# Mutating a minibinder against HmrR

The target is the HTH-type transcriptional regulator HmrR, from Actinomycetes.

Target sequence: MRIGELASRAGVSVRSVRYYEEQGLLTSTRSPSGQRHYTDGEVERVAFIQRMYTAGLSSRTIVELMPCIDAPSEETSDAALERMALERERLSAHIGDLLRTRDTLDALMATARAHQQRMRAAGAGSDWQPPASCRPQPLSSADRSGRSGGQGVRAPW

Starting minibinder: QKMSVKELKKRIEFLKEILEFFLKKFEEAGGKGGLSKYKKKFEYFLEILDELQEEIEEEIEEPEEEQ

Predicted complex (target, then binder):
């Protein structure tokens, strides 16, 4: 099939297919007339590459994982493990950022709640409520879930 | 870039899917050559990703309460 049919069947743009080819993630064959042709196997491959990008993986990550997906060997498996370790480190960093953001928001909400109580005592109260996703049953005082120092298991490789 | 909890969970789930695909390929190879050692390494990495998902659920989405 030609690039237009490949793109249509894979659910991507022609520009995406060309980009994947430029990244070395996809190859075409030539017909006797010299036209680029793709097989039905390339439809699944293009769809899989799109899922990897949609999941937020970089081109470098995808290029380094695909050889092991295509043909496992000691070399391709080592490269895949090294890349997966980097992705794990990135995930851990994002979790850390989320925890710091939560702690900041908790402090801000405690400050806002104290101001609201002071304003109500002075006769100027307001009916502030947190967003529905953050509005539990009656709030407990002082959360004690400060977990620190839990060491992650290091990768065996 | 900063990731949302939803995006972080989606990425972890997809990385697990990739690891499961690798494990299937290693099973099909029947432990050929040095590839059998990679099966255990990828299984261990899958456990690490499971632990990260649990951390998100316990530390970020469901904090501990005293009452």
């Amino acid at each position: 099939m030609r690039i237009g049919e490949l793109a249509s069947r894979a659910g991507v743009s022609v520009r995406s297919v060309r980009y994947y080819e430029e990244q070395g993630l996809l190859t075409s064959t030539r017909s006797p007339s010299g036209q680029r042709h793709y097989t039905d196997g390339e439809v699944e491959r293009v769809a899989f590459i799109q899922r990897m990008y949609t999941a937020g993986l970089s081109s470098r990550t995808i290029v380094e994982l695909m050889p092991c997906i295509d043909a496992p060997s000691e070399e391709t498996s080592d490269a895949a493990l090294e890349r997966m370790a980097l992705e794990r480190e990135r995930l851990s960093a994002h979790i850390g950022d989320l925890l710091r953001t939560r702690d900041t928001l908790d402090a801000l909400m405690a400050t806002a709640r104290a101001h609201q109580q002071r304003m109500r005592a002075a006769g100027a109260g307001s009916d502030w409520q947190p967003p529905a996703s953050c509005r539990p049953q009656p709030l407990s005082s002082a959360d004690r879930s400060g977990r620190s120092g839990g060491q992650g298991v290091r990768a065996p490789w | 870039q900063k990731m949302s909890v939803k995006e972080l969970k989606k990425r972890i789930e997809f990385l697990k899917e990739i690891l499961e695909f690798f494990l299937k390929k290693f099973e099909e190879a029947g432990g050929k050559g040095g590839l059998s050692k990679y099966k255990k390494k990828f299984e261990y990495f899958l456990e690490i990703l499971d632990e990260l998902q649990e951390e998100i659920e316990e530390e970020i989405e469901e904090p501990e309460e005293e009452q």

Every structure and outcome here comes from computation, not from measurement of binding.

## Round 1

What does Glu64→Ile do in the binder's C-terminal tail?

Prediction: The mutation is tolerated. Glu64 has no steady contact with the target, and isoleucine only grazes target Asp106, so the larger nonpolar surface appears to find little use. The starting design remains the parent, the design on which the next round is built.

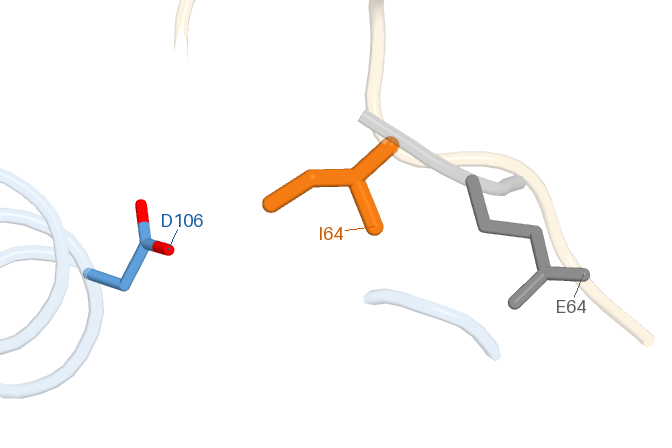
Glu64→Ile near target Asp106, with the old binder laid onto the new pose, the old side chain gray, the new one orange and target residues blue. Here and below, any dashes link polar atoms that lie close in one sampled model; the description keeps to bonds found in a majority of the models.

## Round 2

What happens with Glu17→Phe and Phe21→Trp in helix 1, plus Phe42→Tyr in helix 2?

Prediction: The combination is severely damaging, and the parent stays. In the parent, Glu17 forms a salt bridge with target Arg51, while Phe21 and Phe42 touch target Ile69 and Leu81, respectively. The variant cannot be placed with confidence, so its contacts are unknown. The lost charge, the larger ring or the added hydroxyl could each be responsible.

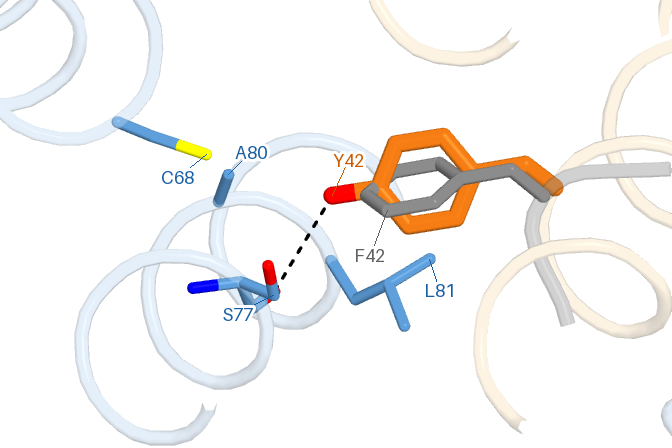
Phe42→Tyr with target Cys68, Ser77, Ala80 and Leu81.

## Round 3

How does the binder respond to Tyr44→Glu and Glu59→Asn in helix 2, with Gln67→Glu in the tail?

Prediction: Predicted binding is essentially unchanged, and the parent is retained. Binder positions 44 and 67 make no lasting target contact before or after. Asn59 keeps the backbone hydrogen bond that Glu59 makes to target Arg102 and also touches target Leu99. A bond through the backbone can survive a side-chain change, which may explain the tolerance.

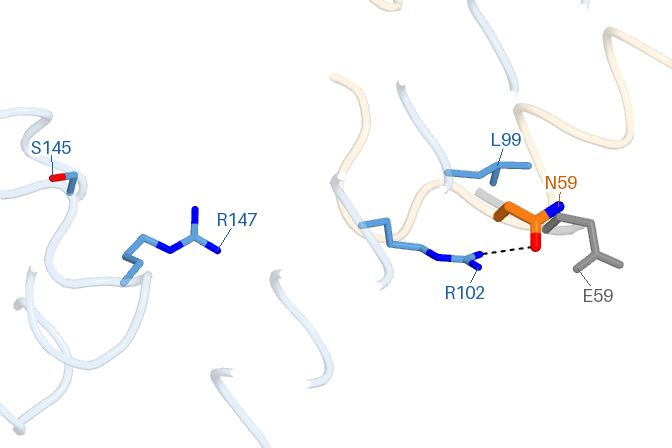
Glu59→Asn with target Leu99, Arg102, Ser145 and Arg147.

## Round 4

What follows from Ile60→Leu at the end of helix 2?

Prediction: The modelled interface improves, and this variant becomes the parent. Both side chains rest against target Leu98 and Leu99, but Leu60 adds a backbone hydrogen bond to target Arg102. Leucine branches farther from the backbone and generally suits a helix better, so it may help this end settle against the target. The gain comes even though binder Val5 loses contact with target Leu98.

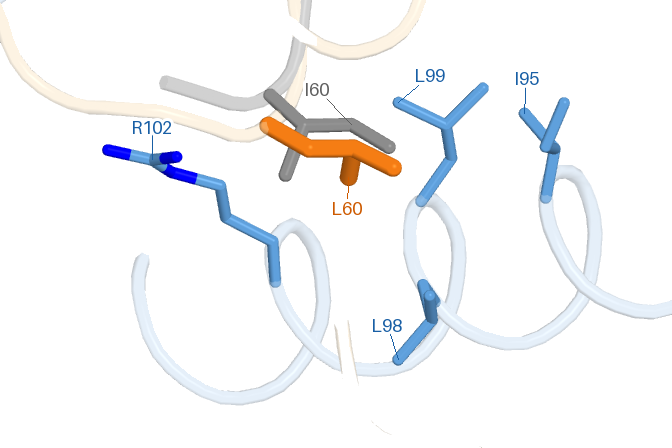
Ile60→Leu with target Ile95, Leu98, Leu99 and Arg102.

## Round 5

What is the effect of Leu35→Phe and Phe42→Tyr, both in helix 2?

Prediction: The pair is predicted to be very harmful and is discarded. In the parent, Leu35 lies against target Pro72 and Ser73, and Phe42 against target Ala80 and Leu81. No reliable pose emerges for the variant. Tyr42 also appears in round 2, suggesting that a hydroxyl fits this nonpolar patch poorly, but neither round tests it alone.

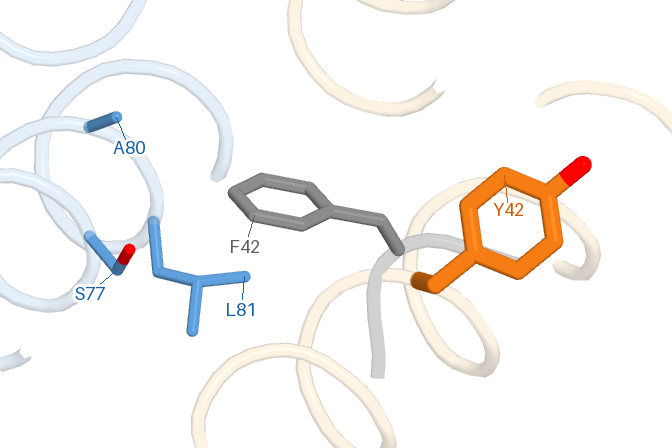
Phe42→Tyr with target Ser77, Ala80 and Leu81, the variant laid onto the earlier design's pose.

## Round 6

How do Ile18→Trp in helix 1 and Phe45→Leu and Ile48→Tyr in helix 2 fare together?

Prediction: Predicted binding is reduced, so the parent stands. Ile18 only brushes the target, whereas Trp18 presses against its Phe48, Met52, Leu65, Ile69, Ala80 and Met84. Leu45 keeps target Arg88 but gives up Phe45's contacts with Met84, Ala85 and Trp157. Tyr48 stays on target Arg88 and adds a hydrogen bond to Ser92.

Meanwhile, binder Phe22 loses target Leu65 and Ala80, and binder Phe26 loses target Pro72. The bulky tryptophan may gain contacts at its neighbours' expense, although its effect is not isolated.

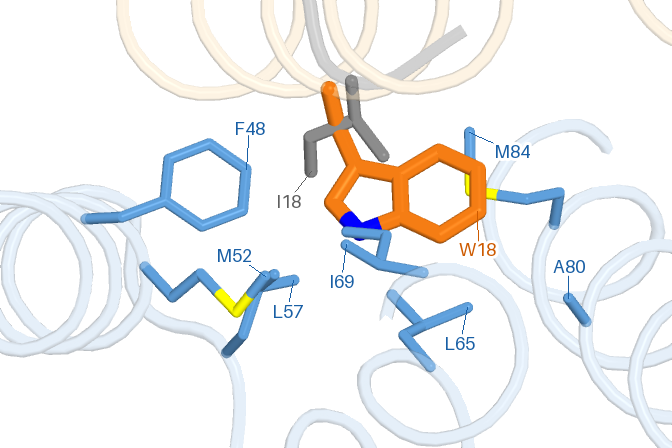
Ile18→Trp with target Phe48, Met52, Leu57, Leu65, Ile69, Ala80 and Met84.

## Round 7

What comes of Leu8→Ile in helix 1 with Ile48→Lys in helix 2?

Prediction: The pair is predicted to be advantageous and is carried forward. Position 8 stays on target Ile95 while trading Leu91 for His94. Lys48 lies against target Arg88, as isoleucine does, presumably using its hydrocarbon stem. Elsewhere, binder Arg11 gains contact with target Leu57 and a salt bridge to Glu87, while binder Ile12 and Leu52 lose target Leu91. A small repacking may underlie the gain, but neither mutation can be credited alone.

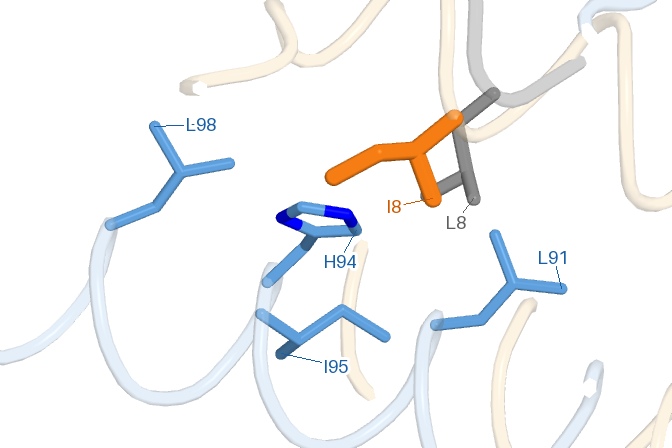
Leu8→Ile with target Leu91, His94, Ile95 and Leu98.

## Round 8

What does Pro63→Val do in the tail?

Prediction: The modelled interface deteriorates sharply, and the parent is kept. Neither proline nor valine holds a contact with the target. Far away, binder Arg11 loses its hydrogen bond to the backbone of target Gly56 and its contact with Leu57, and binder Phe14 leaves target Phe48, while other helix 1 contacts form. The contacts do not explain how a tail mutation would cause this.

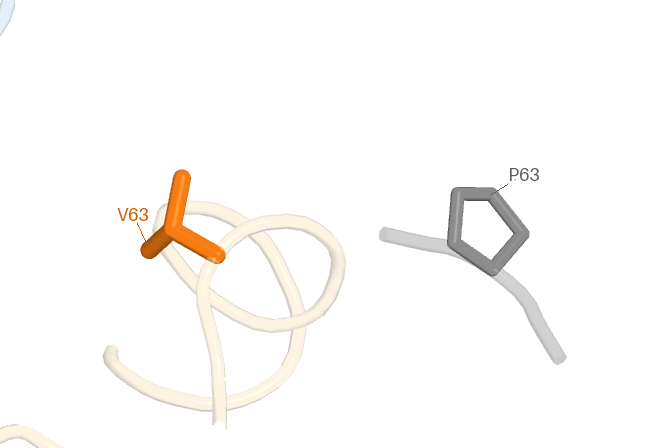
Pro63→Val, with the old binder laid onto the new pose and no target residue close enough to draw.

## Round 9

What happens with Phe22→Tyr in helix 1 and Glu61→Gly in the tail?

Prediction: Predicted binding is greatly reduced, and both mutations are dropped. Phe22 sits against target Cys68, Ile69 and Ala80, but the binder shifts in the variant, leaving Tyr22 just grazing target His115. Binder Arg11 also loses target Gly56. Position 61 has no steady contact in either form. Burying a hydroxyl in a nonpolar site is a plausible cause, though the flexible glycine cannot be excluded.

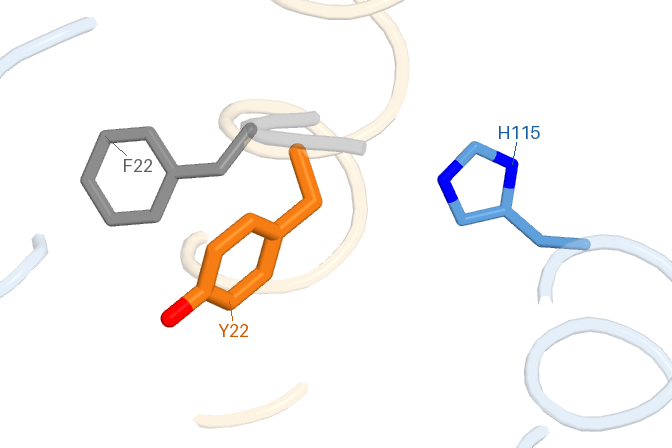
Phe22→Tyr near target His115, with the old binder laid onto the new pose.

## Round 10

How does Phe45→Glu in helix 2 affect the complex?

Prediction: This mutation is predicted to be helpful and gives the next parent. Phe45 touches target Leu81 and Ala85. Glu45 keeps Ala85, lies along target Arg88 and forms a salt bridge with it. Binder Leu49 also gains contact with that arginine, while binder Tyr38 loses target Leu81. Pairing with the positive charge appears to be worth more here than an aromatic ring.

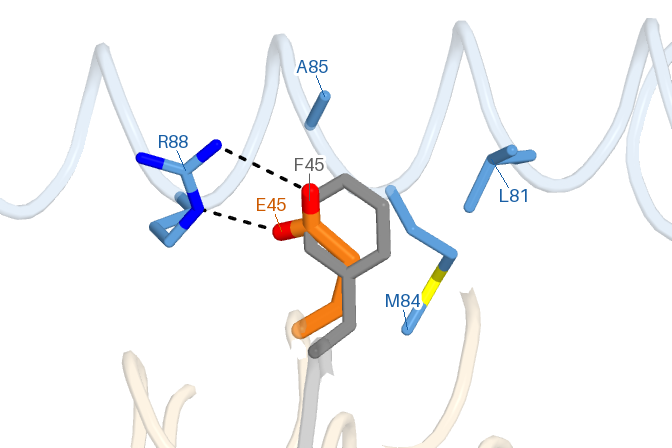
Phe45→Glu with target Leu81, Met84, Ala85 and Arg88.

## Round 11

What follows from Met3→Leu in the N-terminal loop?

Prediction: The swap is predicted to be harmless but brings no gain, so Met3 stays. Methionine reaches target Leu91 and His94, whereas the shorter leucine touches only His94. Salt bridges from binder Arg11 to target Glu87 and binder Lys37 to target Glu74 also disappear, suggesting that neither is essential.

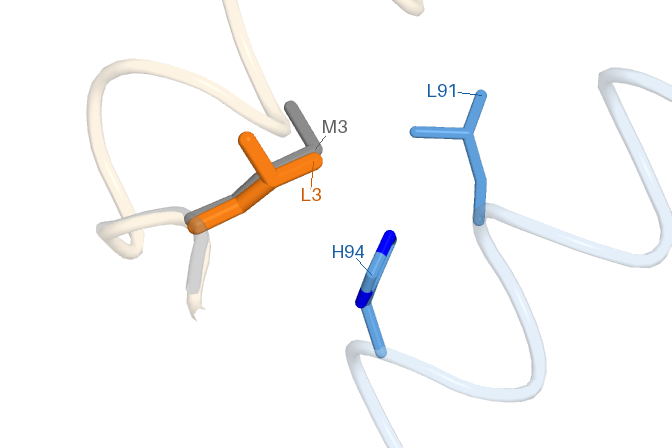
Met3→Leu with target Leu91 and His94.

## Round 12

What is the effect of Leu15→Gln and Leu19→Phe in helix 1, with Leu49→Met in helix 2?

Prediction: Together they are predicted to be damaging, and the parent remains. Position 15 keeps target Met84 but exchanges Leu57 for Leu91. Phe19 and Met49 retain their predecessors' target partners, Met84 and Arg88 respectively, while binder Phe42 loses target Ala80. A polar amide among nonpolar residues may be costly, or the ring at 19 may crowd its surroundings; this round cannot separate the possibilities.

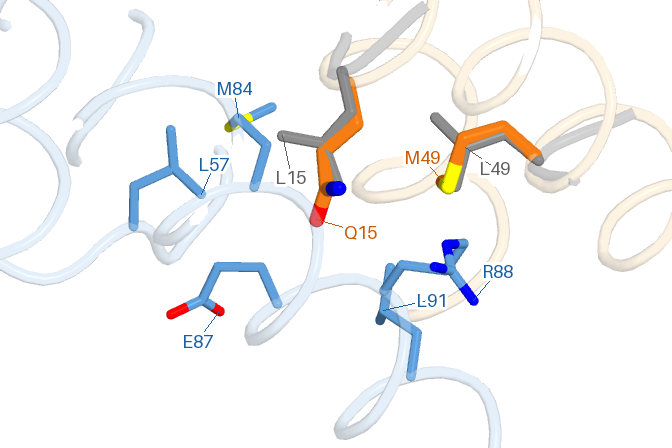
Leu15→Gln and Leu49→Met with target Leu57, Met84, Glu87, Arg88 and Leu91.

## Round 13

How do Glu17→Ala and Phe26→Leu, both in helix 1, fare?

Prediction: The modelled interface deteriorates, so neither is adopted. Alanine cannot reproduce Glu17's salt bridge with target Arg51 and makes no steady contact. Phe26 rests on target Pro72, which Leu26 only skims. Aromatic rings often stack well on proline, so either loss could account for the decline.

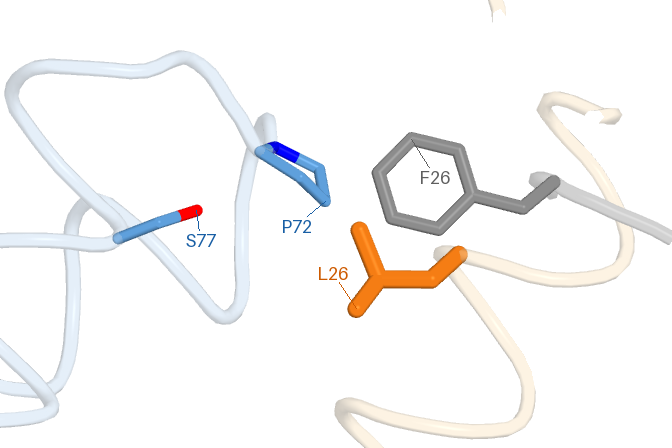
Phe26→Leu with target Pro72 and Ser77.

## Round 14

What does Pro63→Val do now that the parent carries Glu45?

Prediction: This time predicted binding is unchanged, and the parent keeps its proline. Again, neither side chain makes steady contact with the target. The large drop in round 8 therefore depends on the background or reflects variability in the prediction. It does not establish a general need for proline here.

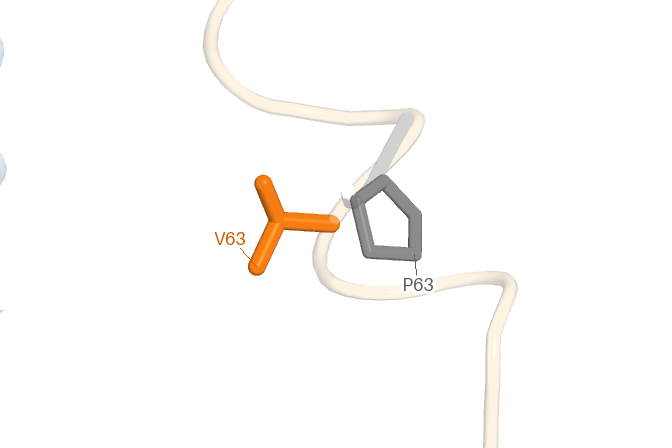
Pro63→Val, with no target residue near enough to be shown.

## Round 15

What comes of Phe14→Met, Leu19→Ala and Phe21→Leu, all in helix 1?

Prediction: Predicted binding is improved, and the trio is carried forward. Met14 keeps Phe14's contacts with target Phe48, Arg51, Met52 and Ala55, losing only Leu57. Ala19 still touches target Met84, and position 21 moves from target Ile69 to Phe48.

Nearby, binder Ile18 gains target Leu65, binder Phe22 gains target Met84, and binder Leu15 trades Met84 for Glu87. Smaller side chains may let the helix seat more comfortably. That fits the declines in rounds 2 and 12, which enlarge positions 21 and 19, although none of these mutations is tested alone.

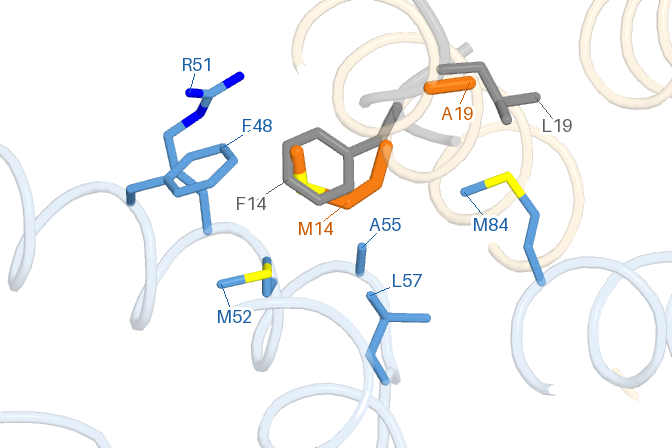
Phe14→Met and Leu19→Ala with target Phe48, Arg51, Met52, Ala55, Leu57 and Met84.

## Round 16

What does Gln1→His do at the N terminus?

Prediction: The mutation is tolerated without a clear benefit, and the parent is retained. Both polar side chains make only glancing contact with target His94. Binder Leu52 gains contact with target Leu91, to no evident effect.

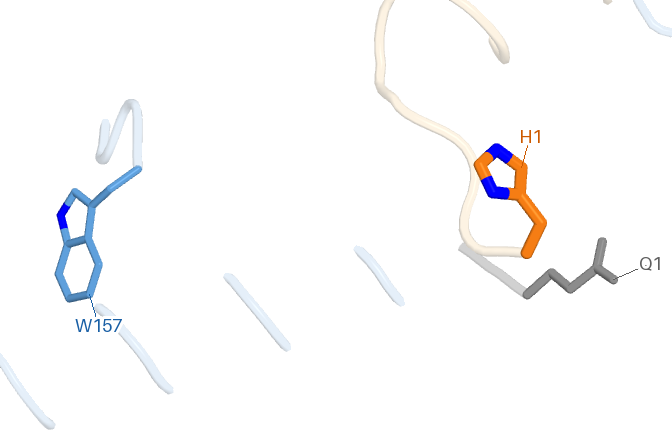
Gln1→His with target Trp157.

## What the predictions favor

The best design comes from round 15 and carries Leu8→Ile, Phe14→Met, Leu19→Ala, Phe21→Leu, Phe45→Glu, Ile48→Lys and Ile60→Leu. Its modelled interface is confident and far better than that of the starting design.

Final minibinder: QKMSVKEIKKRIEMLKEIAELFLKKFEEAGGKGGLSKYKKKFEYELEKLDELQEEIEEELEEPEEEQ

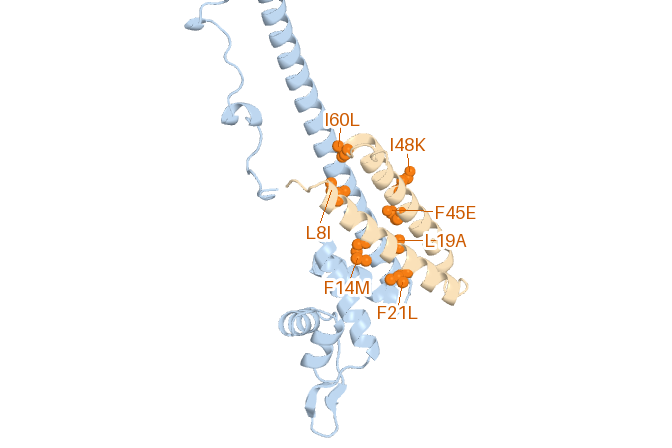
The final complex, with the target pale blue, the binder pale orange and side chains that differ from the start shown as orange spheres.

The predictions favor a nonpolar core of carefully sized side chains. Binder Met14, Ile18, Ala19 and Leu21 cover target Phe48, Met52, Leu65 and Met84, with binder Leu15 on target Leu57. The rings of binder Phe22, Phe26 and Phe42 occupy the surface around target Cys68, Ile69, Pro72, Ala80 and Leu81. Aliphatic residues at binder positions 8, 52, 56 and 60 meet the target helix bearing Ile95, Leu98 and Leu99, with leucine preferred to isoleucine at 60.

Around that core, the favored design pairs acids with the target's arginines: Glu17 with Arg51, Glu45 with Arg88 and Glu59 with Arg102. Only the benefit of Glu45 is isolated, and asparagine is tolerated at 59. Binder Arg11 hydrogen-bonds to the backbone of target Ala55 and Gly56, and binder Tyr38 to target Asp78 and the backbone of Glu74.

The predictions caution against tyrosine at binder positions 22 and 42, larger side chains at 18, 19, 21 and 35, a polar residue at 15, and removing the acid at 17 or the ring at 26. Each warning comes from combined mutations and remains tentative. Mutations at the binder's tips offer no predicted gain, so the favored places to adjust size and charge are the helix faces that meet the target.